# Designing a minibinder for a Streptomyces phosphopantetheine-binding protein

The target is a phosphopantetheine-binding protein from an unclassified Streptomyces, possibly a single domain of it.

Target sequence: MSDEFDTAEFDCDSLIQLLREEFAVPADRLRRDATLEQVGLDSLALLEVVVVLQGRAGVHLEDEFFDIRPSDTLERAAETLKTALSASPVPAVRP

Starting binder sequence: SRVVRRIARQLRRLRREARGPGAELMVFLLELLLARIVRDGAAKLGRYRRVFRTIKNMVRKYVPEELHEGFEEAFDLFEELLDEVERQA

Folding the sequences together gives this model.
Amino acid sequence: MSDEFDTAEFDCDSLIQLLREEFAVPADRLRRDATLEQVGLDSLALLEVVVVLQGRAGVHLEDEFFDIRPSDTLERAAETLKTALSASPVPAVRP
Amino acid sequence: SRVVRRIARQLRRLRREARGPGAELMVFLLELLLARIVRDGAAKLGRYRRVFRTIKNMVRKYVPEELHEGFEEAFDLFEELLDEVERQA
Repeated sequence: MSDEFDTAEFDCDSLIQLLREEFAVPADRLRRDATLEQVGLDSLALLEVVVVLQGRAGVHLEDEFFDIRPSDTLERAAETLKTALSASPVPAVRP
Repeated sequence: SRVVRRIARQLRRLRREARGPGAELMVFLLELLLARIVRDGAAKLGRYRRVFRTIKNMVRKYVPEELHEGFEEAFDLFEELLDEVERQA
């Protein structure tokens, strides 16, 4: 299954899917209003998520790592990441 | 392992000398990374090398320059560890 990370389409569902598939987070903990803390992600796990997204999208997300707090919901965290992915697209990302 | 103990000692020094939330977070992340490399060995080496590179970038960008020498010493030791793990794969 090919998963292309279109920066315009990254959203909370994308983040939930990543956490479920790559980080083995149980699906019943992956609610939009669950906090990162409630999901059980420590700071390194969050950094691993950032690193995966950086590699797939070809962008730098180090600043966004500092903006995401354990008290943020998955929806809020995904919004932060979406904004960053849209602000610095790979030049070939196209109309 | 000898390299692991050297890294742990250097990170303890950094924890005592580093002040400020950015430097303290970077030490914490390196401590967690060390534990993950020890736990996983070569299994996730590529991802851990990328995580390590990202931590180096964040230190160089966000940690005050006067603290960089101590972090760079830790980075050299991490490079030795990652190379050792790769050779044993």

Every structure here, and every rise, fall or lack of change in binding, is computed rather than measured.

## 1. Gly22 to Tyr

Gly22, in the binder's second helix, has no steady contact with the target. What is the expected effect of changing it to Tyr?

Prediction: Binding likely improves over the starting sequence. Tyr22 rests against target Phe66, and binder Thr54 gains a hydrogen bond to target Gln54. An aromatic ring probably covers nonpolar surface that glycine, with no side chain, leaves bare. This variant becomes the parent sequence, the base for further edits.

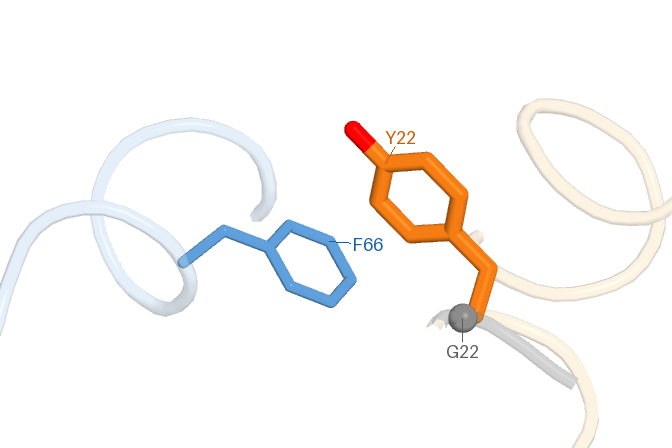
Gly22 to Tyr beside target Phe66, with the old residue in gray, the new side chain in orange and the target in blue. These views use one predicted model apiece and draw its polar contacts as dashes; the description keeps to bonds found in a majority of the models.

## 2. Tyr22 to Phe

Binder Tyr22 now lies against target Phe66. In which direction does changing it to Phe push binding?

Prediction: Downward, so Tyr22 stays. Phe22 still touches target Phe66. The missing hydroxyl seems to matter, but the contacts do not show why.

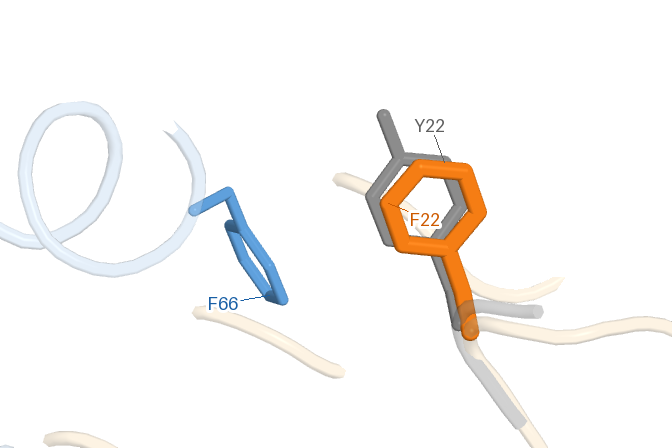
Tyr22 to Phe beside target Phe66.

## 3. Tyr62 to Leu

Tyr62, in the binder's third helix, hydrogen bonds to target Asp63 and leans on target Phe66. What does Leu here mean for binding?

Prediction: Reduced binding, and the edit is dropped. Leu62 keeps the contact with Phe66 but cannot hydrogen bond to Asp63. Tyrosine probably suits this spot because it offers both a ring for the nonpolar neighbour and a hydroxyl for the acidic one.

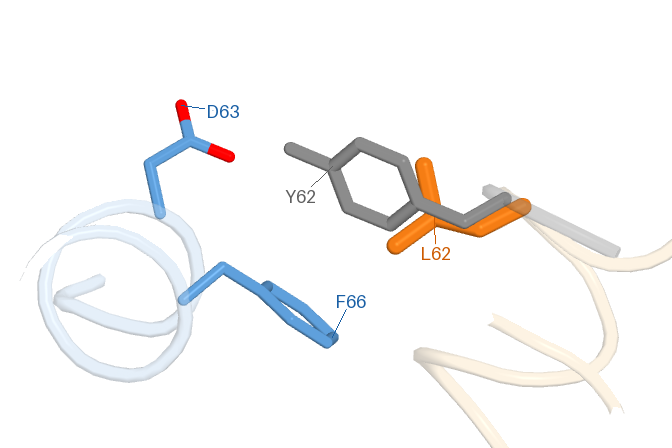
Tyr62 to Leu with target Asp63 and Phe66.

## 4. Arg47 to Glu

Arg47, in the binder's third helix, forms salt bridges with target Glu22 and Glu48. How is Glu here expected to compare with the parent sequence?

Prediction: Binding is likely impaired, so Arg47 stays. Glu47 makes no lasting contact with the target. The edit removes both salt bridges and puts a negative charge near two others, which probably repel it.

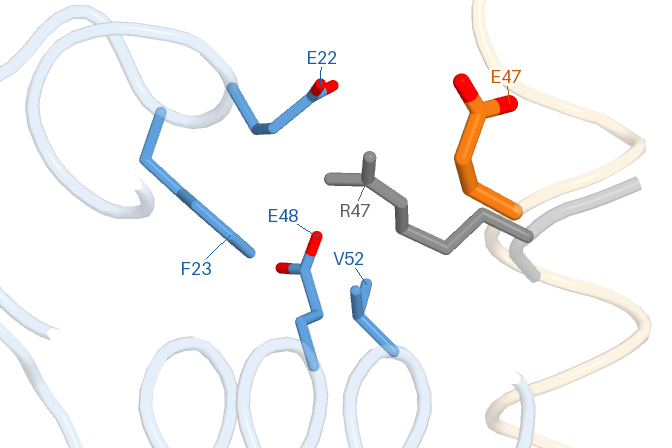
Arg47 to Glu with target Glu22, Phe23, Glu48 and Val52.

## 5. Leu29 to Tyr

Leu29, in the binder's second helix, nestles against target Ser43, Leu44 and Phe65. Which way does Tyr here move binding?

Prediction: Sharply downward, and the edit is discarded. The variant has no reliable modelled placement on the target, so its contacts are unknown. A long, rigid ring with a polar tip may not fit a space that accommodates leucine.

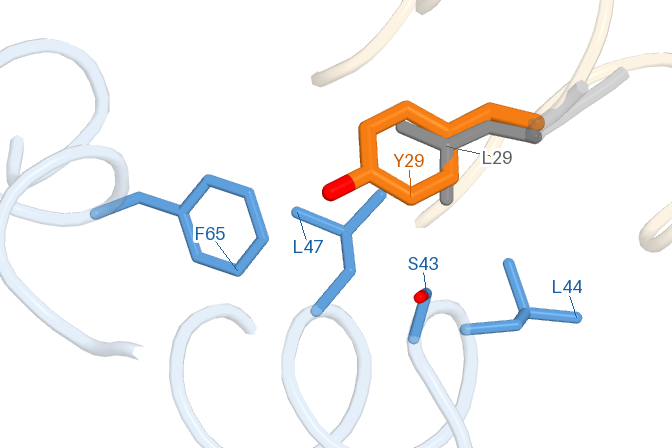
Leu29 to Tyr with target Ser43, Leu44, Leu47 and Phe65.

## 6. Met58 to Leu

Met58, in the binder's third helix, touches target Leu47, Glu62, Phe65 and Phe66. What is the binding consequence of changing it to Leu?

Prediction: Enhanced binding, making this the new parent sequence. Leu58 touches Glu62 and Phe66 but no longer Leu47 or Phe65, while binder Tyr62 settles against target Asp63. The contacts alone do not explain the gain. Leucine favors helices and is less flexible than methionine, so it may cost less to hold in place.

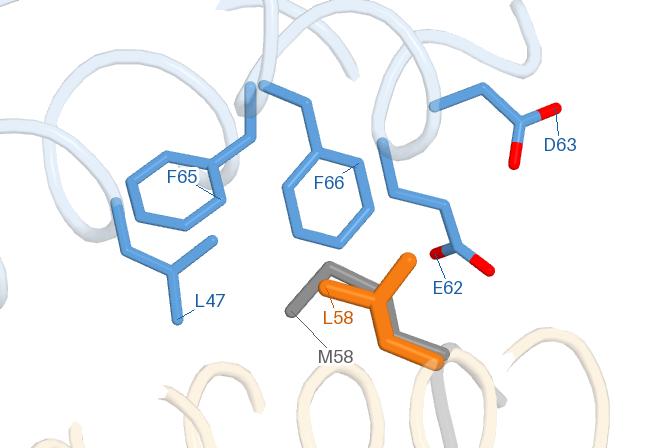
Met58 to Leu with target Leu47, Glu62, Asp63, Phe65 and Phe66.

## 7. Leu29 to Ile and Thr54 to Ala

Binder Leu29 meets target Ser43, Leu44 and Phe65, while Thr54, in the binder's third helix, meets target Val51 and Glu62. What is expected with Ile at 29 and Ala at 54?

Prediction: Binding likely improves, and both edits enter the parent sequence. Ile29 keeps the same partners, and Ala54 keeps only Glu62. Binder Leu32 now reaches target Asp42, and binder Arg47 reaches target Phe23. A reshaped side chain at 29 and a smaller one at 54 may seat the helices better, but neither edit can be credited alone.

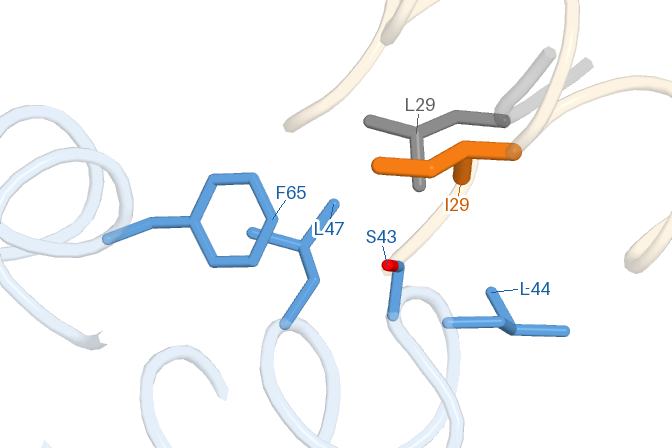
Leu29 to Ile with target Ser43, Leu44, Leu47 and Phe65.

## 8. Arg47 to Gln and Val51 to Pro

Binder Arg47 hydrogen bonds to the backbone of target Glu22, touches Phe23 and pairs with Glu48. One helical turn along, binder Val51 sits on target Leu44, Leu47 and Glu48. Where do Gln at 47 and Pro at 51 take binding?

Prediction: Steeply downward, so neither is kept. Gln47 only grazes Glu48, and Pro51 loses both leucines, retaining Glu48. Binder Ala54 picks up target Leu47. Glutamine lacks the charge for a salt bridge and proline tends to distort a helix, so either or both could be responsible.

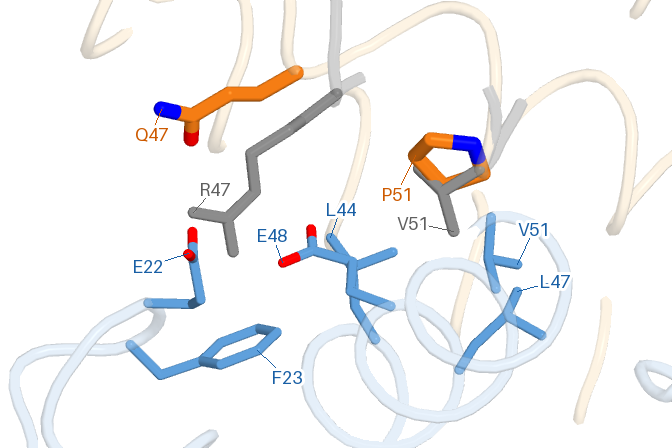
Arg47 to Gln and Val51 to Pro with target Glu22, Phe23, Leu44, Leu47, Glu48 and Val51.

## 9. Arg50 to Ala

Arg50, in the binder's third helix, just brushes target Val51. What does Ala here do to binding?

Prediction: Essentially unaltered binding, and the parent sequence stands. Ala50 brushes the same residue, suggesting that the long side chain adds little. Binder Arg47 trades its contacts with target Glu22 and Phe23 for one with Val52, at no apparent net cost.

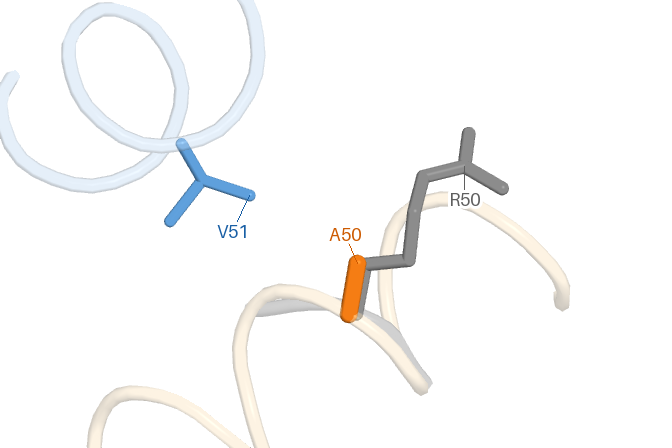
Arg50 to Ala beside target Val51.

## 10. Val51 to Asp and Asn57 to Gln

Binder Val51 rests on target Leu44, Leu47 and Glu48, and Asn57, further along the same helix, hydrogen bonds to target Glu62. How should Asp at 51 with Gln at 57 fare?

Prediction: Binding is likely severely impaired, and both edits are dropped. No dependable bound arrangement emerges. Aspartate would put a negative charge against two leucines and beside a glutamate, which makes it the likelier cause, though the pair does not separate it from Gln57.

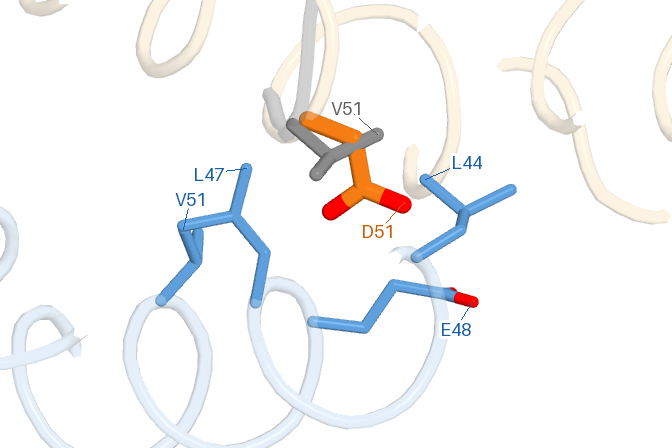
Val51 to Asp, laid onto the parent sequence's pose, with target Leu44, Leu47, Glu48 and Val51.

## 11. Leu32 to Gln and Val51 to Thr

Leu32, in the binder's second helix, contacts target Asp42 and Leu44, while binder Val51 contacts target Leu44, Leu47 and Glu48. In which direction do Gln at 32 and Thr at 51 push binding?

Prediction: Neither way to any real extent, so the parent sequence is retained. Gln32 keeps both partners and adds a hydrogen bond to the Leu44 backbone. Thr51 loses Leu44, and binder Arg47 loses its salt bridge to Glu48. The changes may offset each other, or each may simply be mild.

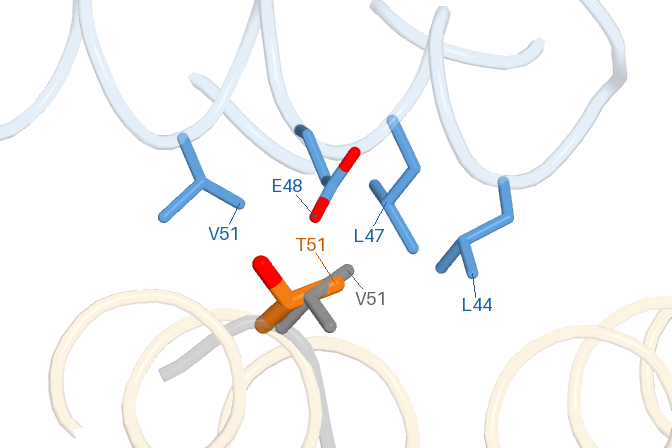
Val51 to Thr with target Leu44, Leu47, Glu48 and Val51.

## 12. Arg50 to Asn and Tyr62 to Lys

Binder Arg50 skims target Val51, while binder Tyr62 hydrogen bonds to target Asp63 and lies against both it and Phe66. What follows for binding with Asn at 50 and Lys at 62?

Prediction: Reduced binding, and neither edit is carried forward. Asn50 still skims Val51. Lys62 hardly reaches Phe66 and, despite its charge, does not pair with Asp63. Binder Lys61 gains a hydrogen bond to target His60. Since position 50 tolerated alanine and position 62 fared worse with leucine, losing the tyrosine is the more plausible cause.

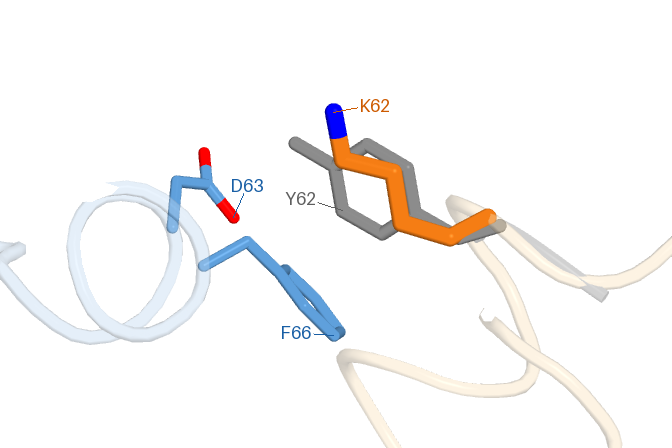
Tyr62 to Lys with target Asp63 and Phe66.

## 13. Ile29 to Leu and Ala54 to His

Binder Ile29 touches target Ser43, Leu44 and Phe65, and binder Ala54 touches target Glu62. What outcome is expected from Leu at 29 with His at 54?

Prediction: Binding is likely much weaker than for the parent sequence, which stays. Leu29 has the same partners, and His54 adds target Val51 to Glu62. Binder Leu32 loses target Asp42, however, and binder Arg47 loses target Glu22 and Phe23. Earlier parent sequences carried Leu29, so the bulky histidine may be wedging the surfaces apart, but its effect is not isolated.

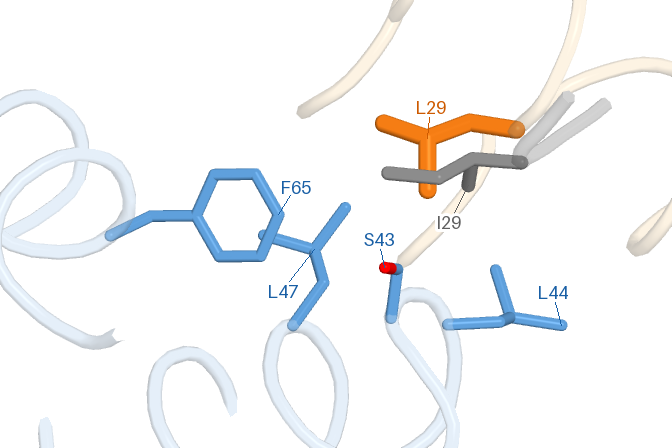
Ile29 to Leu with target Ser43, Leu44, Leu47 and Phe65.

## 14. Val51 to Thr

Binder Val51 sits against target Leu44, Leu47 and Glu48. Which way does Thr, on its own, move binding?

Prediction: It stays about level, and Val51 is kept. As in variant 11, Thr51 loses Leu44 and binder Arg47 loses its salt bridge to Glu48. Threonine is uncharged and shaped much like valine, which probably explains the tolerance. The matching outcomes suggest that Leu32 to Gln is also roughly neutral.

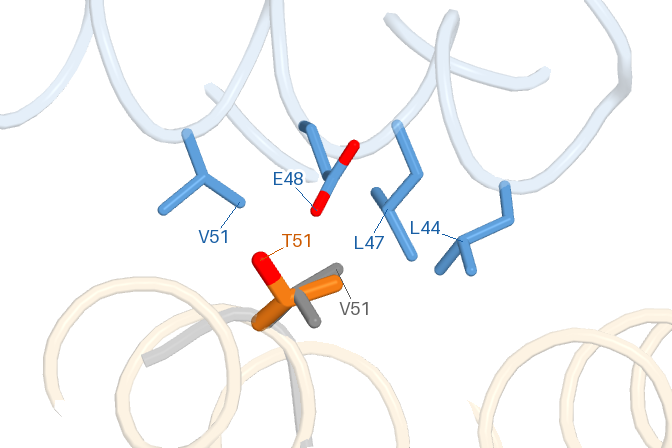
Val51 to Thr with target Leu44, Leu47, Glu48 and Val51.

## 15. Glu65 to Pro

Glu65, in the binder's fourth helix, has no steady partner on the target. What is the binding consequence of Pro here?

Prediction: Little or no change, and the edit is not adopted. Pro65 also stays clear of the target. The position is off the interface and seems to lie near the start of its helix, where proline is most easily accepted.

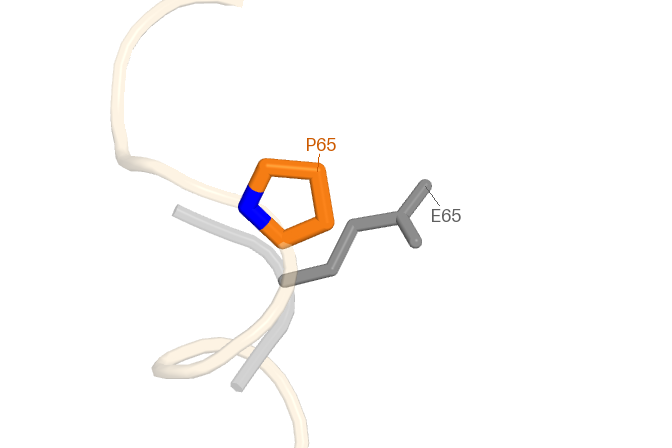
Glu65 to Pro, with no target residue close enough to be drawn.

## 16. Leu58 to Asn and Lys61 to Arg

In the current parent sequence, Leu58 contacts target Leu47, Glu62 and Phe66, and Lys61, in the same helix, forms a salt bridge with target Asp63. How are Asn at 58 and Arg at 61 expected to compare?

Prediction: Binding is likely greatly impaired, so both are discarded. The variant cannot be placed on the target with confidence. Arginine preserves the charge at 61, whereas asparagine puts a polar group into a largely nonpolar contact. That points to Asn58, without proving it.

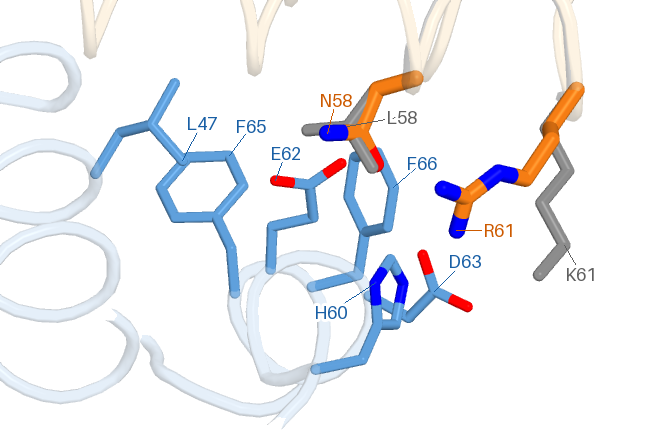
Leu58 to Asn and Lys61 to Arg, laid onto the parent sequence's pose, with target Leu47, His60, Glu62, Asp63, Phe65 and Phe66.

## 17. Arg47 to Tyr

Binder Arg47 engages the backbone of target Glu22, the side of Phe23 and the charge of Glu48. In which direction does Tyr here push binding?

Prediction: Far downward, so Arg47 remains. Tyr47 finds no stable partner. Binder Leu33 also loses target Leu44, and binder Tyr62 loses its hydrogen bond to target Asp63. A rigid, neutral ring seems a poor substitute for a flexible, positive side chain, and the distant losses suggest a wider shift of the interface.

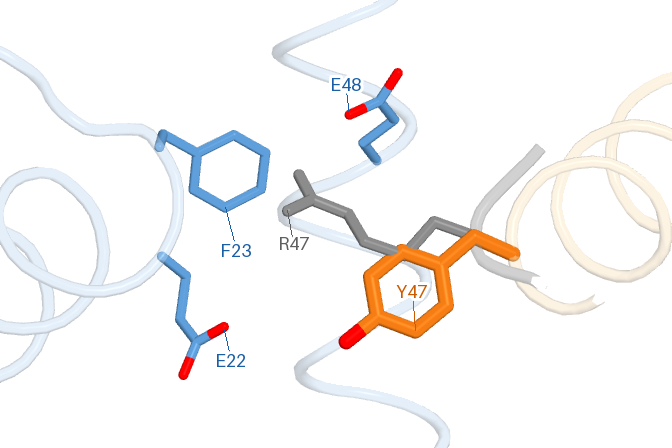
Arg47 to Tyr with target Glu22, Phe23 and Glu48.

## What does this target want from a binder?

The best design is variant 7, which carries Gly22 to Tyr, Leu29 to Ile, Thr54 to Ala and Met58 to Leu. It is predicted to bind far better than the starting sequence, with a confidently modelled interface.

Final binder sequence: SRVVRRIARQLRRLRREARGPYAELMVFILELLLARIVRDGAAKLGRYRRVFRAIKNLVRKYVPEELHEGFEEAFDLFEELLDEVERQA

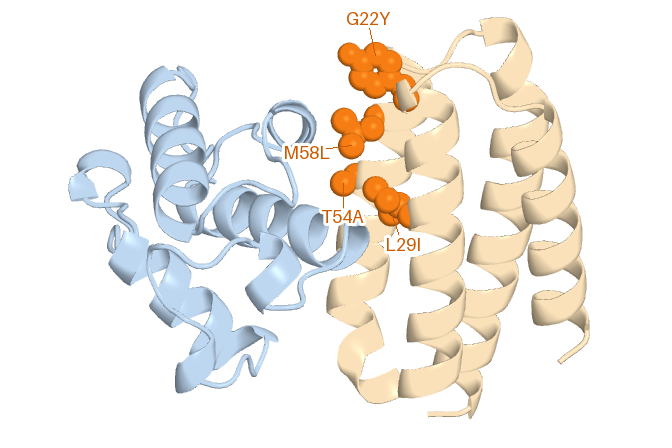
The final complex, with the target in pale blue, the binder in pale orange and the side chains that differ from the start as orange spheres.

The predictions favor two binder helices covering the target's nonpolar Leu44, Leu47, Phe65 and Phe66. Binder positions 29 and 58 suit aliphatic side chains, with Ile and Leu in the best design. Position 51 accepts compact Val or Thr, and position 54 appears to suit a small residue such as Ala. Tyrosine is favored on both binder positions tested as aromatic partners for target Phe66: over Gly or Phe at 22, and over Leu at 62, where it also hydrogen bonds to target Asp63.

Around this patch, the predictions favor positive and polar partners for the target's acidic residues. Binder Arg47, near target Glu22 and Glu48, does better than every replacement tried, although its individual contacts can shift without penalty. In the final model, binder Arg36 pairs with target Asp42 and Glu48, binder Lys61 with target Asp63, and binder Asn57 with target Glu62, though none of these three is tested alone. Binder positions 32, 50 and 65 appear more forgiving.

The clearest edits to avoid, by prediction, are Tyr at binder position 29 and Glu or Tyr at 47. Gln at 47, Asp or Pro at 51, His at 54, Asn at 58 and Lys at 62 are also suspect, but each appears only alongside another edit.